Student: How can a nanobody grip a site that mixes greasy side chains with hydroxyls and charges, across helix and strand? My target is a bacterial DUF3303 domain-containing protein: MKHMIEWAFSSDTYERGMKQFLETGGPDPEGVKTIGRWHAPGSKYGFHLVEADPVDVTKLTAQWASLVDVTITPVIDDEEAKKGLSATF

The starting nanobody is: QVQLQESGGGLVQPGGSLRLSCAASGRTSDIIAESWFRQAPGKEREFVAVADWSRNRPFYADSVQGRFTVSRDDAKNTVYLQMNSLKPEDTAVYYCAILLAQPDGTYRNYWGQGTQVTVSS

Predicted complex (target, then binder):
């Protein structure tokens, strides 16, 4: 299952968060595969697309729990959407 | 909003047991998963255990498998982590977290404040 994670630093956490990203590279925990990660210019917020079960998404967000606010949206790609829509229409 | 409160931490000798509690208040009707994490000094917060509502089957980190058990009391909106055969390496602040579905179809994590567990002779 794919999840789009929208993440945002506050002014209080931005510098620490950027240092952590530069130091660690934001590695994938067990059960999580990054499909893509995007930063708004300046890296104050961005988007991170992963393949993971819902329980494993929390392993990823736990690495950043003191630094970012996150919103997690379940998503499907075009091929998955076509399969679902074809069954209905 | 949902609020989480952990309790039950403390000092225990190696081989001892503790039971942690995580009480949830507020809007709890759409919980996707309830999890326990821990953070030792100088380390990243790591996964310990989860109760997966959709599969009704808990899952555990390898380091605690067979020693820790998660359970739930729905009447009290409380999740428990029973920790047995405790080792010094289990020393950490333990956090509960929920993954909560929102009306707009997104999910959000909510975290408790943490409870200290210290395993020392």
């Amino acid at each position: 299952m794919k999840h789009m994670i929208e993440w945002a630093f506050s002014s209080d956490t931005y510098e620490r968060g950027m240092k952590q990203f530069l130091e660690t590279g934001g590695p994938d925990p067990e059960g999580v595969k990054t499909i893509g990660r995007w930063h708004a210019p300046g890296s104050k917020y961005g988007f991170h697309l992963v393949e993971a079960d819902p329980v494993d998404v929390t392993k990823l967000t736990a690495q950043w729990a003191s630094l970012v606010d996150v919103t997690i949206t379940p998503v499907i790609d075009d091929e998955e959407a076509k399969k679902g829509l074809s069954a209905t229409f | 909003q949902v609020q989480l409160q952990e309790s039950g931490g403390g000092l225990v000798q190696p081989g001892g047991s503790l039971r942690l509690s995580c009480a949830a208040s507020g809007r709890t009707s759409d919980i996707i998963a309830e999890s326990w994490f821990r953070q030792a000094p100088g380390k990243e917060r790591e996964f310990v255990a989860v109760a997966d509502w959709s599969r009704n089957r808990p899952f555990y980190a390898d380091s605690v498998q067979g020693r820790f058990t998660v359970s739930r009391d729905d009447a009290k909106n409380t999740v428990y982590l029973q920790m047995n055969s405790l080792k010094p390496e289990d020393t950490a602040v333990y956090y509960c977290a929920i993954l909560l579905a929102q009306p707009d179809g997104t999910y959000r994590n909510y975290w408790g404040q943490g409870t200290q567990v210290t395993v020392s002779s």

Tutor: It has to cover nonpolar surface while finding partners for the polar groups it buries. Every structure and binding effect here is computed, so each is a plausible guess rather than a measurement. Numbering runs sequentially along each chain, and residues are the binder's unless marked as the target's.

Student: The first round swaps I to P at position 32, G to K at 105, Y to L at 107 and N to G at 109. Is it worth synthesizing if I want tighter predicted binding?

Tutor: No, it is predicted to bind worse. In CDR3, Y107 rests against target H3, I72 and P74, and N109 hydrogen-bonds to target T58 and T61. Glycine cannot make those side-chain bonds, but with no reliable pose, no single swap can be blamed.

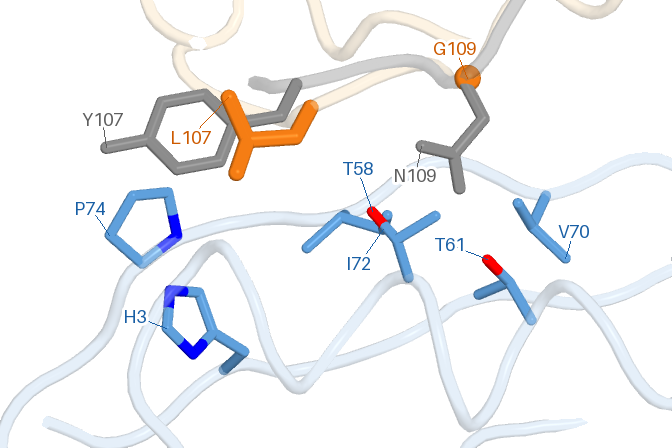
Y to L at 107 and N to G at 109, with old side chains gray, new ones orange and target residues, including T58, T61 and I72, blue. Only one of the repeated predictions is pictured each time, with dashes for its possible hydrogen bonds; the text follows the consensus of the predictions, so the two can differ.

Student: What do R to S at position 55 and Y to L at 107 do to the interaction?

Tutor: They are predicted to loosen it, leaving the placement uncertain. Serine cannot replace the salt bridge from CDR2's R55 to target D53, which may contribute.

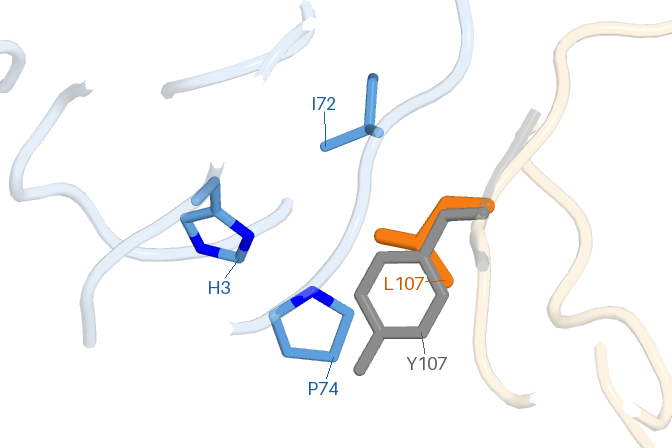
Y to L at 107, beside target H3, I72 and P74.

Student: Should Y to R at position 107 and R to H at 108 leave binding intact, or change it?

Tutor: Expect a change for the worse. No dependable pose emerges, but R108 pairs with target D69 in the parent, and mostly neutral histidine is probably a poor substitute.

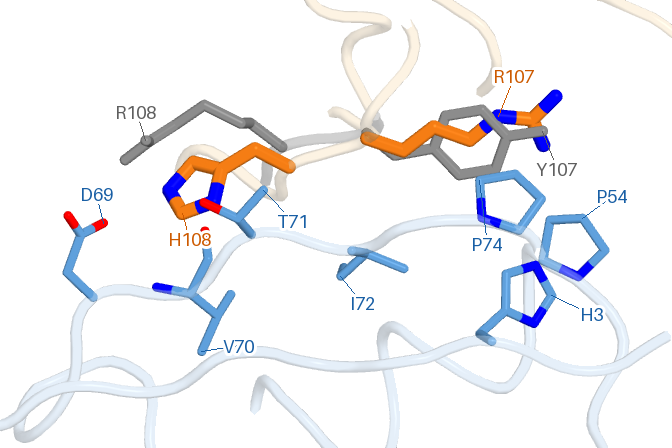
Y to R at 107 and R to H at 108, near target D69, I72 and P74.

Student: Evaluate T to S at position 106 with Y to W at 107.

Tutor: Predicted affinity decreases. T106 leans on target T71; serine drops a methyl there while tryptophan adds bulk next door. Either might spoil the fit, though the new contacts are unresolved.

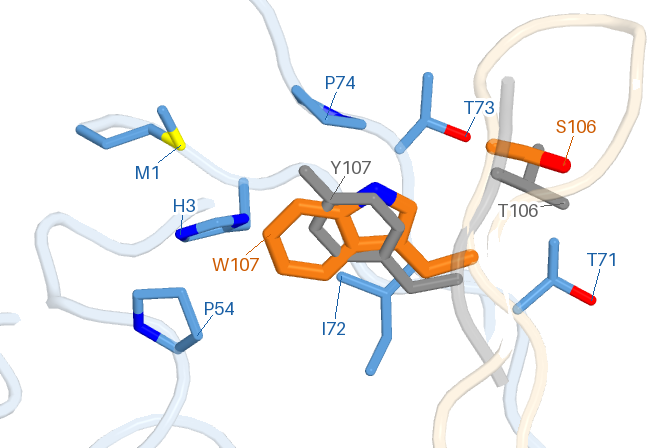
T to S at 106 and Y to W at 107, near target T71, I72 and P74.

Student: True or false: V to Y at position 50, G to M at 105, T to M at 106 and Y to H at 107 weaken predicted binding.

Tutor: True, as modelled. V50 touches target V55, and G105 grazes target P74. Larger residues might crowd these spots, but no trustworthy structure shows it.

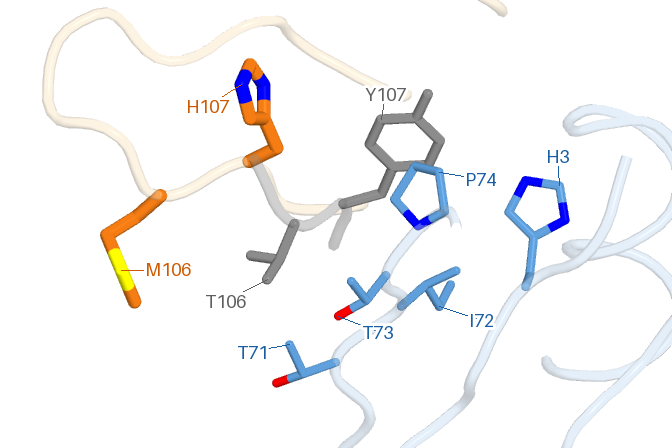
T to M at 106 and Y to H at 107, near target H3, T71 and P74.

Student: Is T to N at position 106, Y to T at 107, R to F at 108 and N to Q at 109 worth making?

Tutor: No, it is expected to bind worse, and its placement is unclear. This rewrites the stretch lying along target T71 and I72 and removes the charge facing target D69.

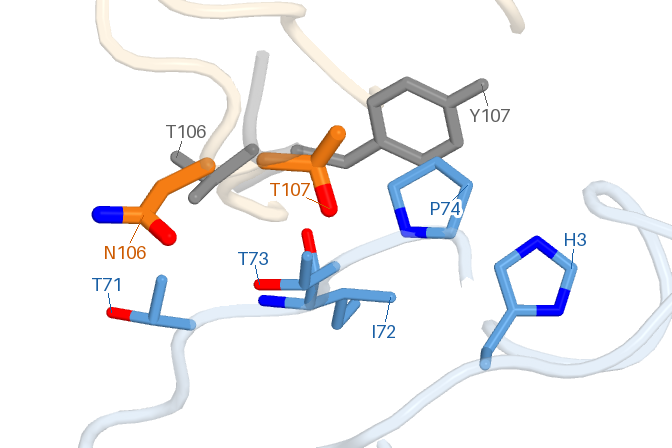
T to N at 106 and Y to T at 107, near target T71, I72 and P74.

Student: What does N to F at position 109 do alone?

Tutor: It loosens the predicted interaction, with no convincing pose. Phenylalanine cannot hydrogen-bond to target T58 and T61, and in this background apparently nothing compensates. The starting design remains the parent sequence.

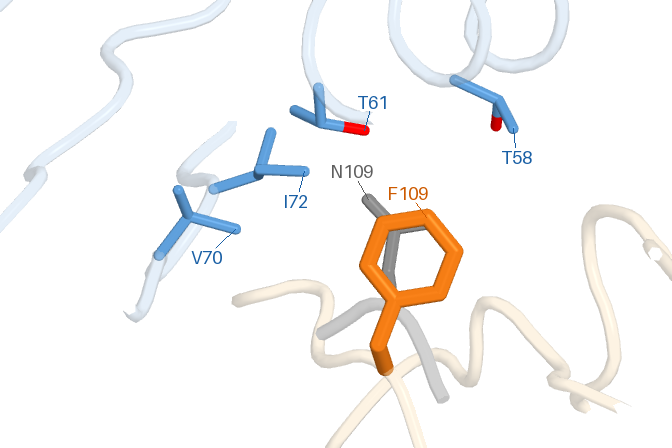
N to F at 109, beside target T58, T61, V70 and I72.

Student: Should A to V at position 33, P to S at 103, Y to L at 107 and N to Y at 109 change binding?

Tutor: Yes, for the better by prediction, so this becomes the parent sequence. Y109 keeps the hydrogen bonds to target T58 and T61 while packing against them and target V70 and I72. V33 newly reaches target P54 and V55. L107 gives up target H3 and P74 but keeps the backbone bond to target I72, and position 103 makes no lasting contact.

The binder also shifts: framework E44 gains a salt bridge to target R16 and a hydrogen bond to target S66, while F37 trades target T58 and K59 for target A65. Added nonpolar packing plausibly helps, but no swap is isolated.

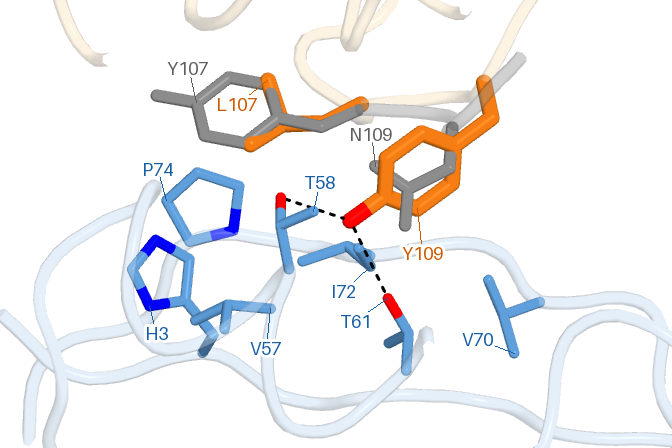
N to Y at 109 and Y to L at 107, near target T58, T61, V70 and I72.

Student: Evaluate W to F at position 53 with L to Q at 107.

Tutor: Computed affinity increases, and both swaps carry forward. Q107 retains the backbone bond to target I72 and adds contact with target P74, while L99 now meets target I72. Position 53 has no steady contact either way, though it could act indirectly.

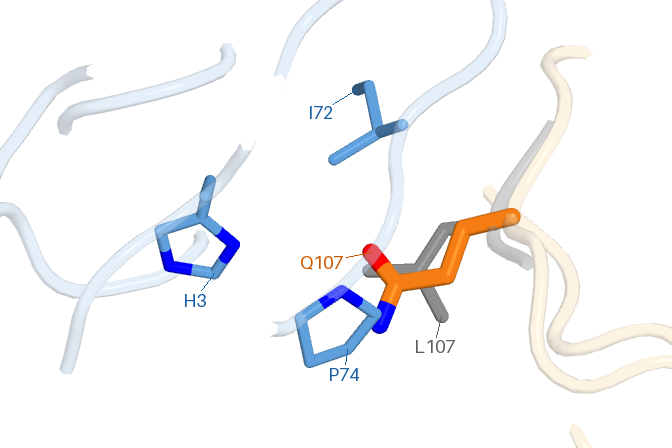
L to Q at 107, beside target H3, I72 and P74.

Student: True or false: I to G at position 32 and Y to S at 109 weaken modelled binding.

Tutor: True, and the predicted loss is large. I32 covers target P54, and Y109 spans helix and strand. Neither small replacement holds a contact, and the binder sits differently, probably for want of that packing.

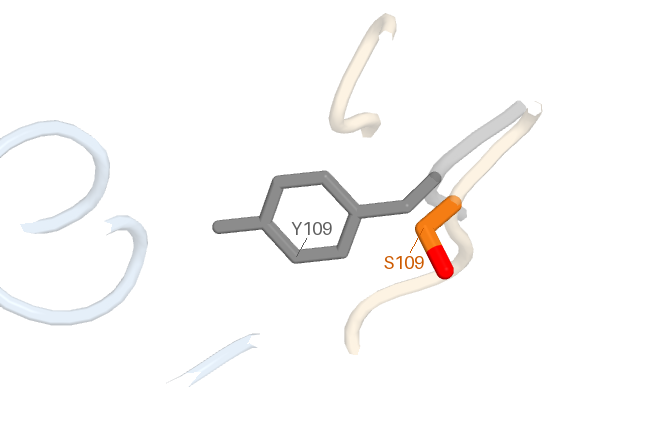
Y to S at 109, with the old binder laid onto the new pose.

Student: Is V to W at position 33 with R to T at 108 worth synthesizing?

Tutor: No, it is predicted to bind far worse. V33 nestles against target P54 and V55, where tryptophan may not fit, and threonine may miss R108's hydrogen bond to target T71. Without a reliable pose, both are conjecture.

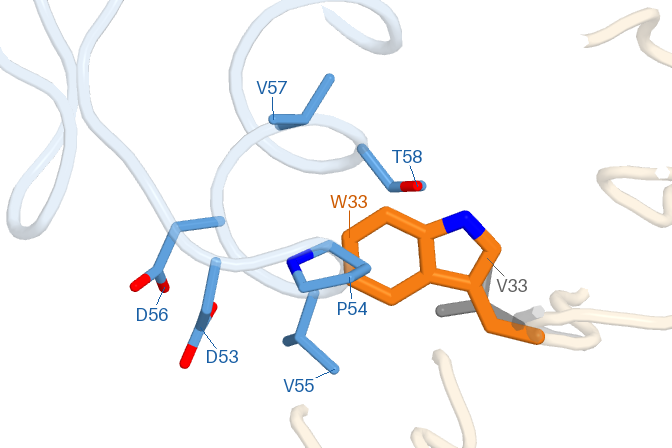
V to W at 33, near target P54, V55 and T58.

Student: What do N to G at position 56, R to K at 57, Q to Y at 107 and Y to F at 109 do?

Tutor: They greatly loosen the modelled interaction. R57 forms salt bridges with target D53 and D56, whereas K57 holds no contact despite its charge. F109 loses the hydrogen bonds and the reach to target V70 and I72. Y107 adds target H3, apparently too little to compensate, and position 56 stays off the interface.

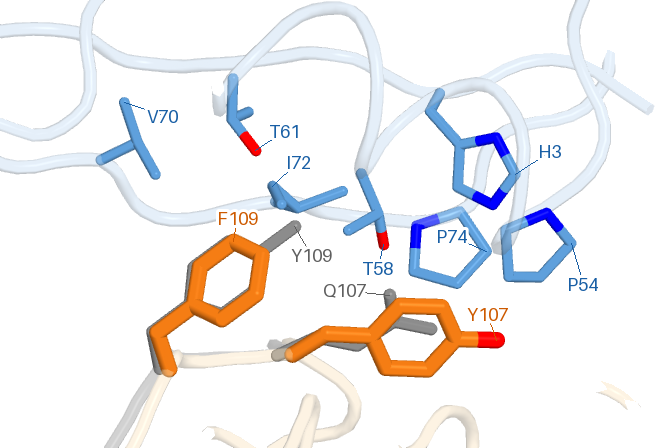
Q to Y at 107 and Y to F at 109, near target H3, T58, T61 and I72.

Student: Should V to E at position 50, T to V at 106, R to T at 108 and Y to S at 109 leave binding intact?

Tutor: No, predicted binding is much worse, with no settled pose. Glutamate may bury a charge where V50 meets target T58, and serine lacks the ring that Y109 packs with.

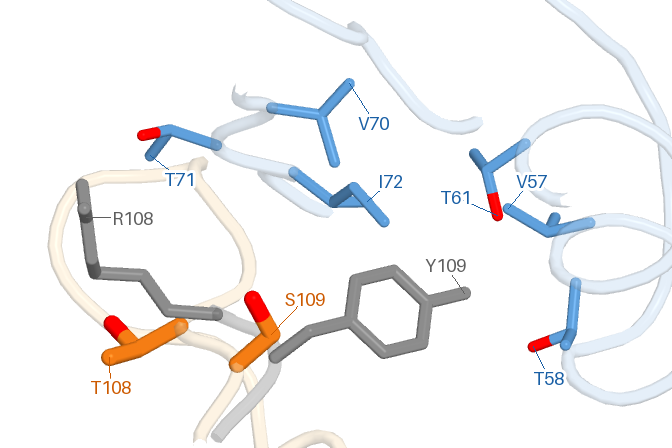
R to T at 108 and Y to S at 109, near target T58, T61 and T71.

Student: Evaluate P to T at position 58.

Tutor: Predicted affinity rises sharply, making this the parent sequence. Neither residue steadily touches the target, so contacts don't explain it. Replacing proline might let CDR2 settle more favorably.

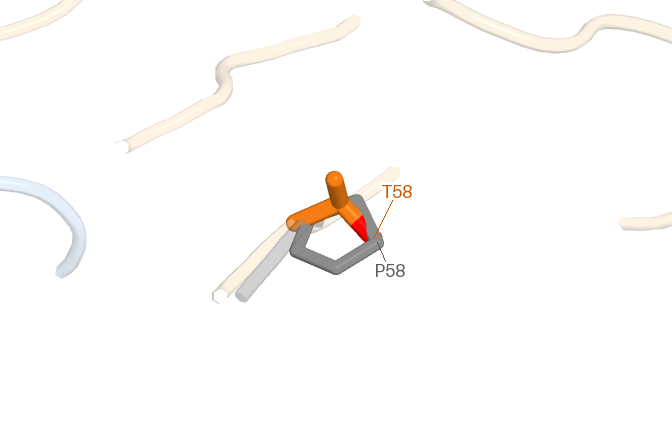
P to T at binder position 58.

Student: True or false: Y to F at position 109 weakens computed binding.

Tutor: False; predicted binding barely shifts, and the parent keeps tyrosine. F109 loses the hydrogen bonds to target T58 and T61 and touches only target V70, so the hydroxyl seems dispensable in this background.

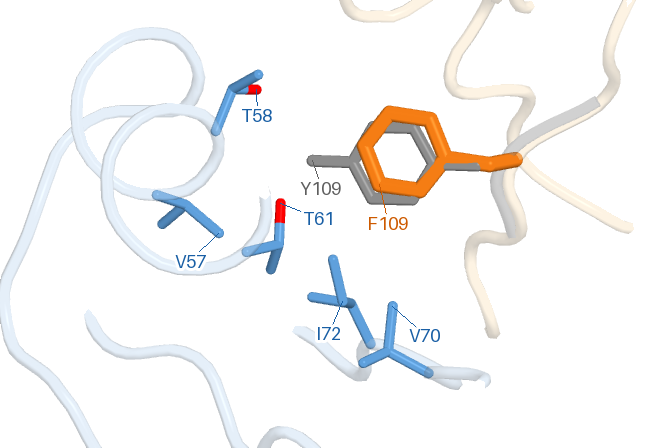
Y to F at 109, beside target T58, T61 and V70.

Student: Is I to M at position 32 with D to E at 52 worth making?

Tutor: No, it is expected to bind far worse. I32 lies on target P54, and D52 just brushes target P54 and V55. Longer side chains may crowd that corner, though the variant cannot be placed reliably.

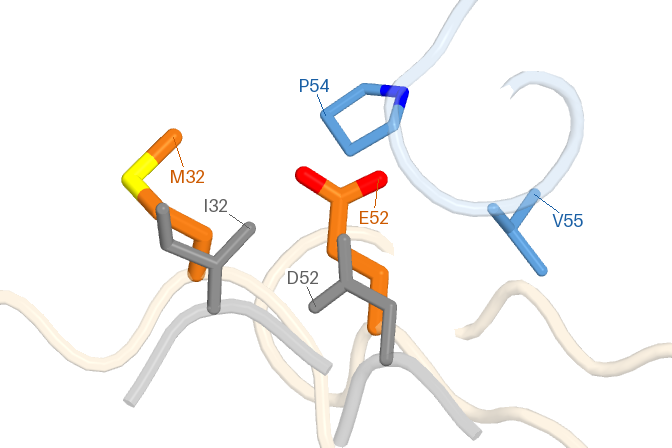
I to M at 32 and D to E at 52, beside target P54 and V55.

Student: What does D to S at position 30 do?

Tutor: Nothing notable; the modelled interaction holds. This CDR1 position has no lasting contact before or after, and the swap is not kept.

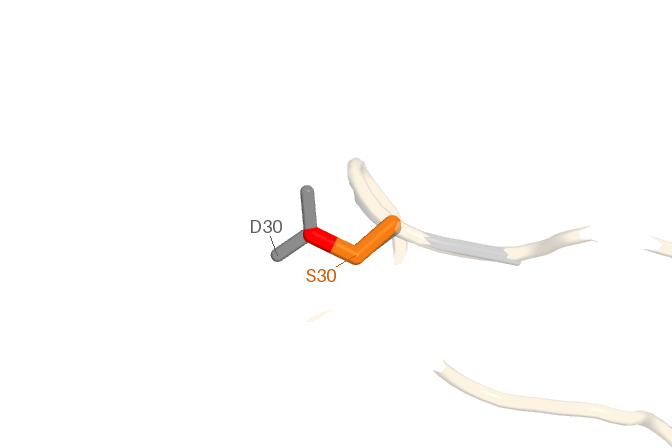
D to S at binder position 30.

Student: Should F to Y at position 59, L to Y at 99, Q to K at 107 and Y to V at 109 change binding?

Tutor: Yes, this round is predicted to be much worse. L99, Q107 and Y109 all converge on target I72, while F59 rests on target K59. Disturbing that cluster is a plausible cause, but no credible pose confirms it.

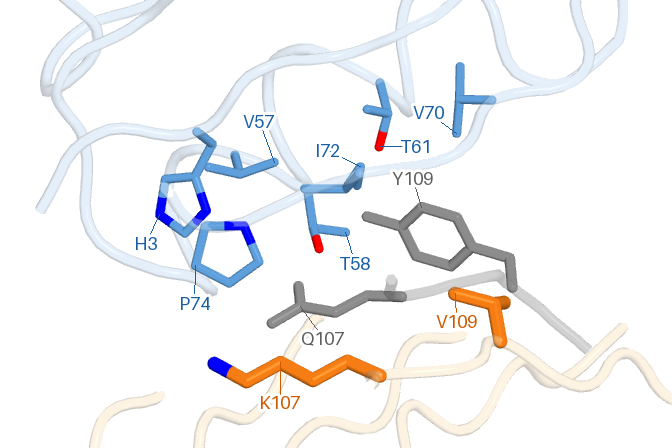
Q to K at 107 and Y to V at 109, near target T61, V70, I72 and P74.

Student: Which design is best overall?

Tutor: The one carrying V33, F53, T58, S103, Q107 and Y109, with a confident modelled interface and far better predicted binding than the start: QVQLQESGGGLVQPGGSLRLSCAASGRTSDIIVESWFRQAPGKEREFVAVADFSRNRTFYADSVQGRFTVSRDDAKNTVYLQMNSLKPEDTAVYYCAILLAQSDGTQRYYWGQGTQVTVSS

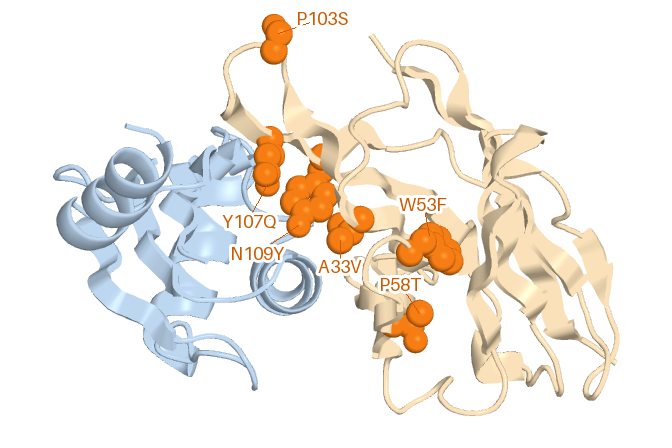
The final complex, with the target pale blue, the binder pale orange and changed side chains as orange spheres.

Student: So what does this target want?

Tutor: The predictions favor a CDR3 bonded backbone to backbone with target I72, with L99 and Q107 packed around it. Position 109 suits an aromatic ring, with tyrosine also bonding to target T58 and T61. Branched nonpolar residues at 32, 33 and 50 cover target P54 and T58. R57 pairs with target D53 and D56, and E44 with target R16. Away from the contacts, threonine is favored over proline at binder position 58.

The predictions disfavor small residues at 109, bulk at 33, charge at 50 and replacing I32, though each of those warnings comes from swaps made in combination.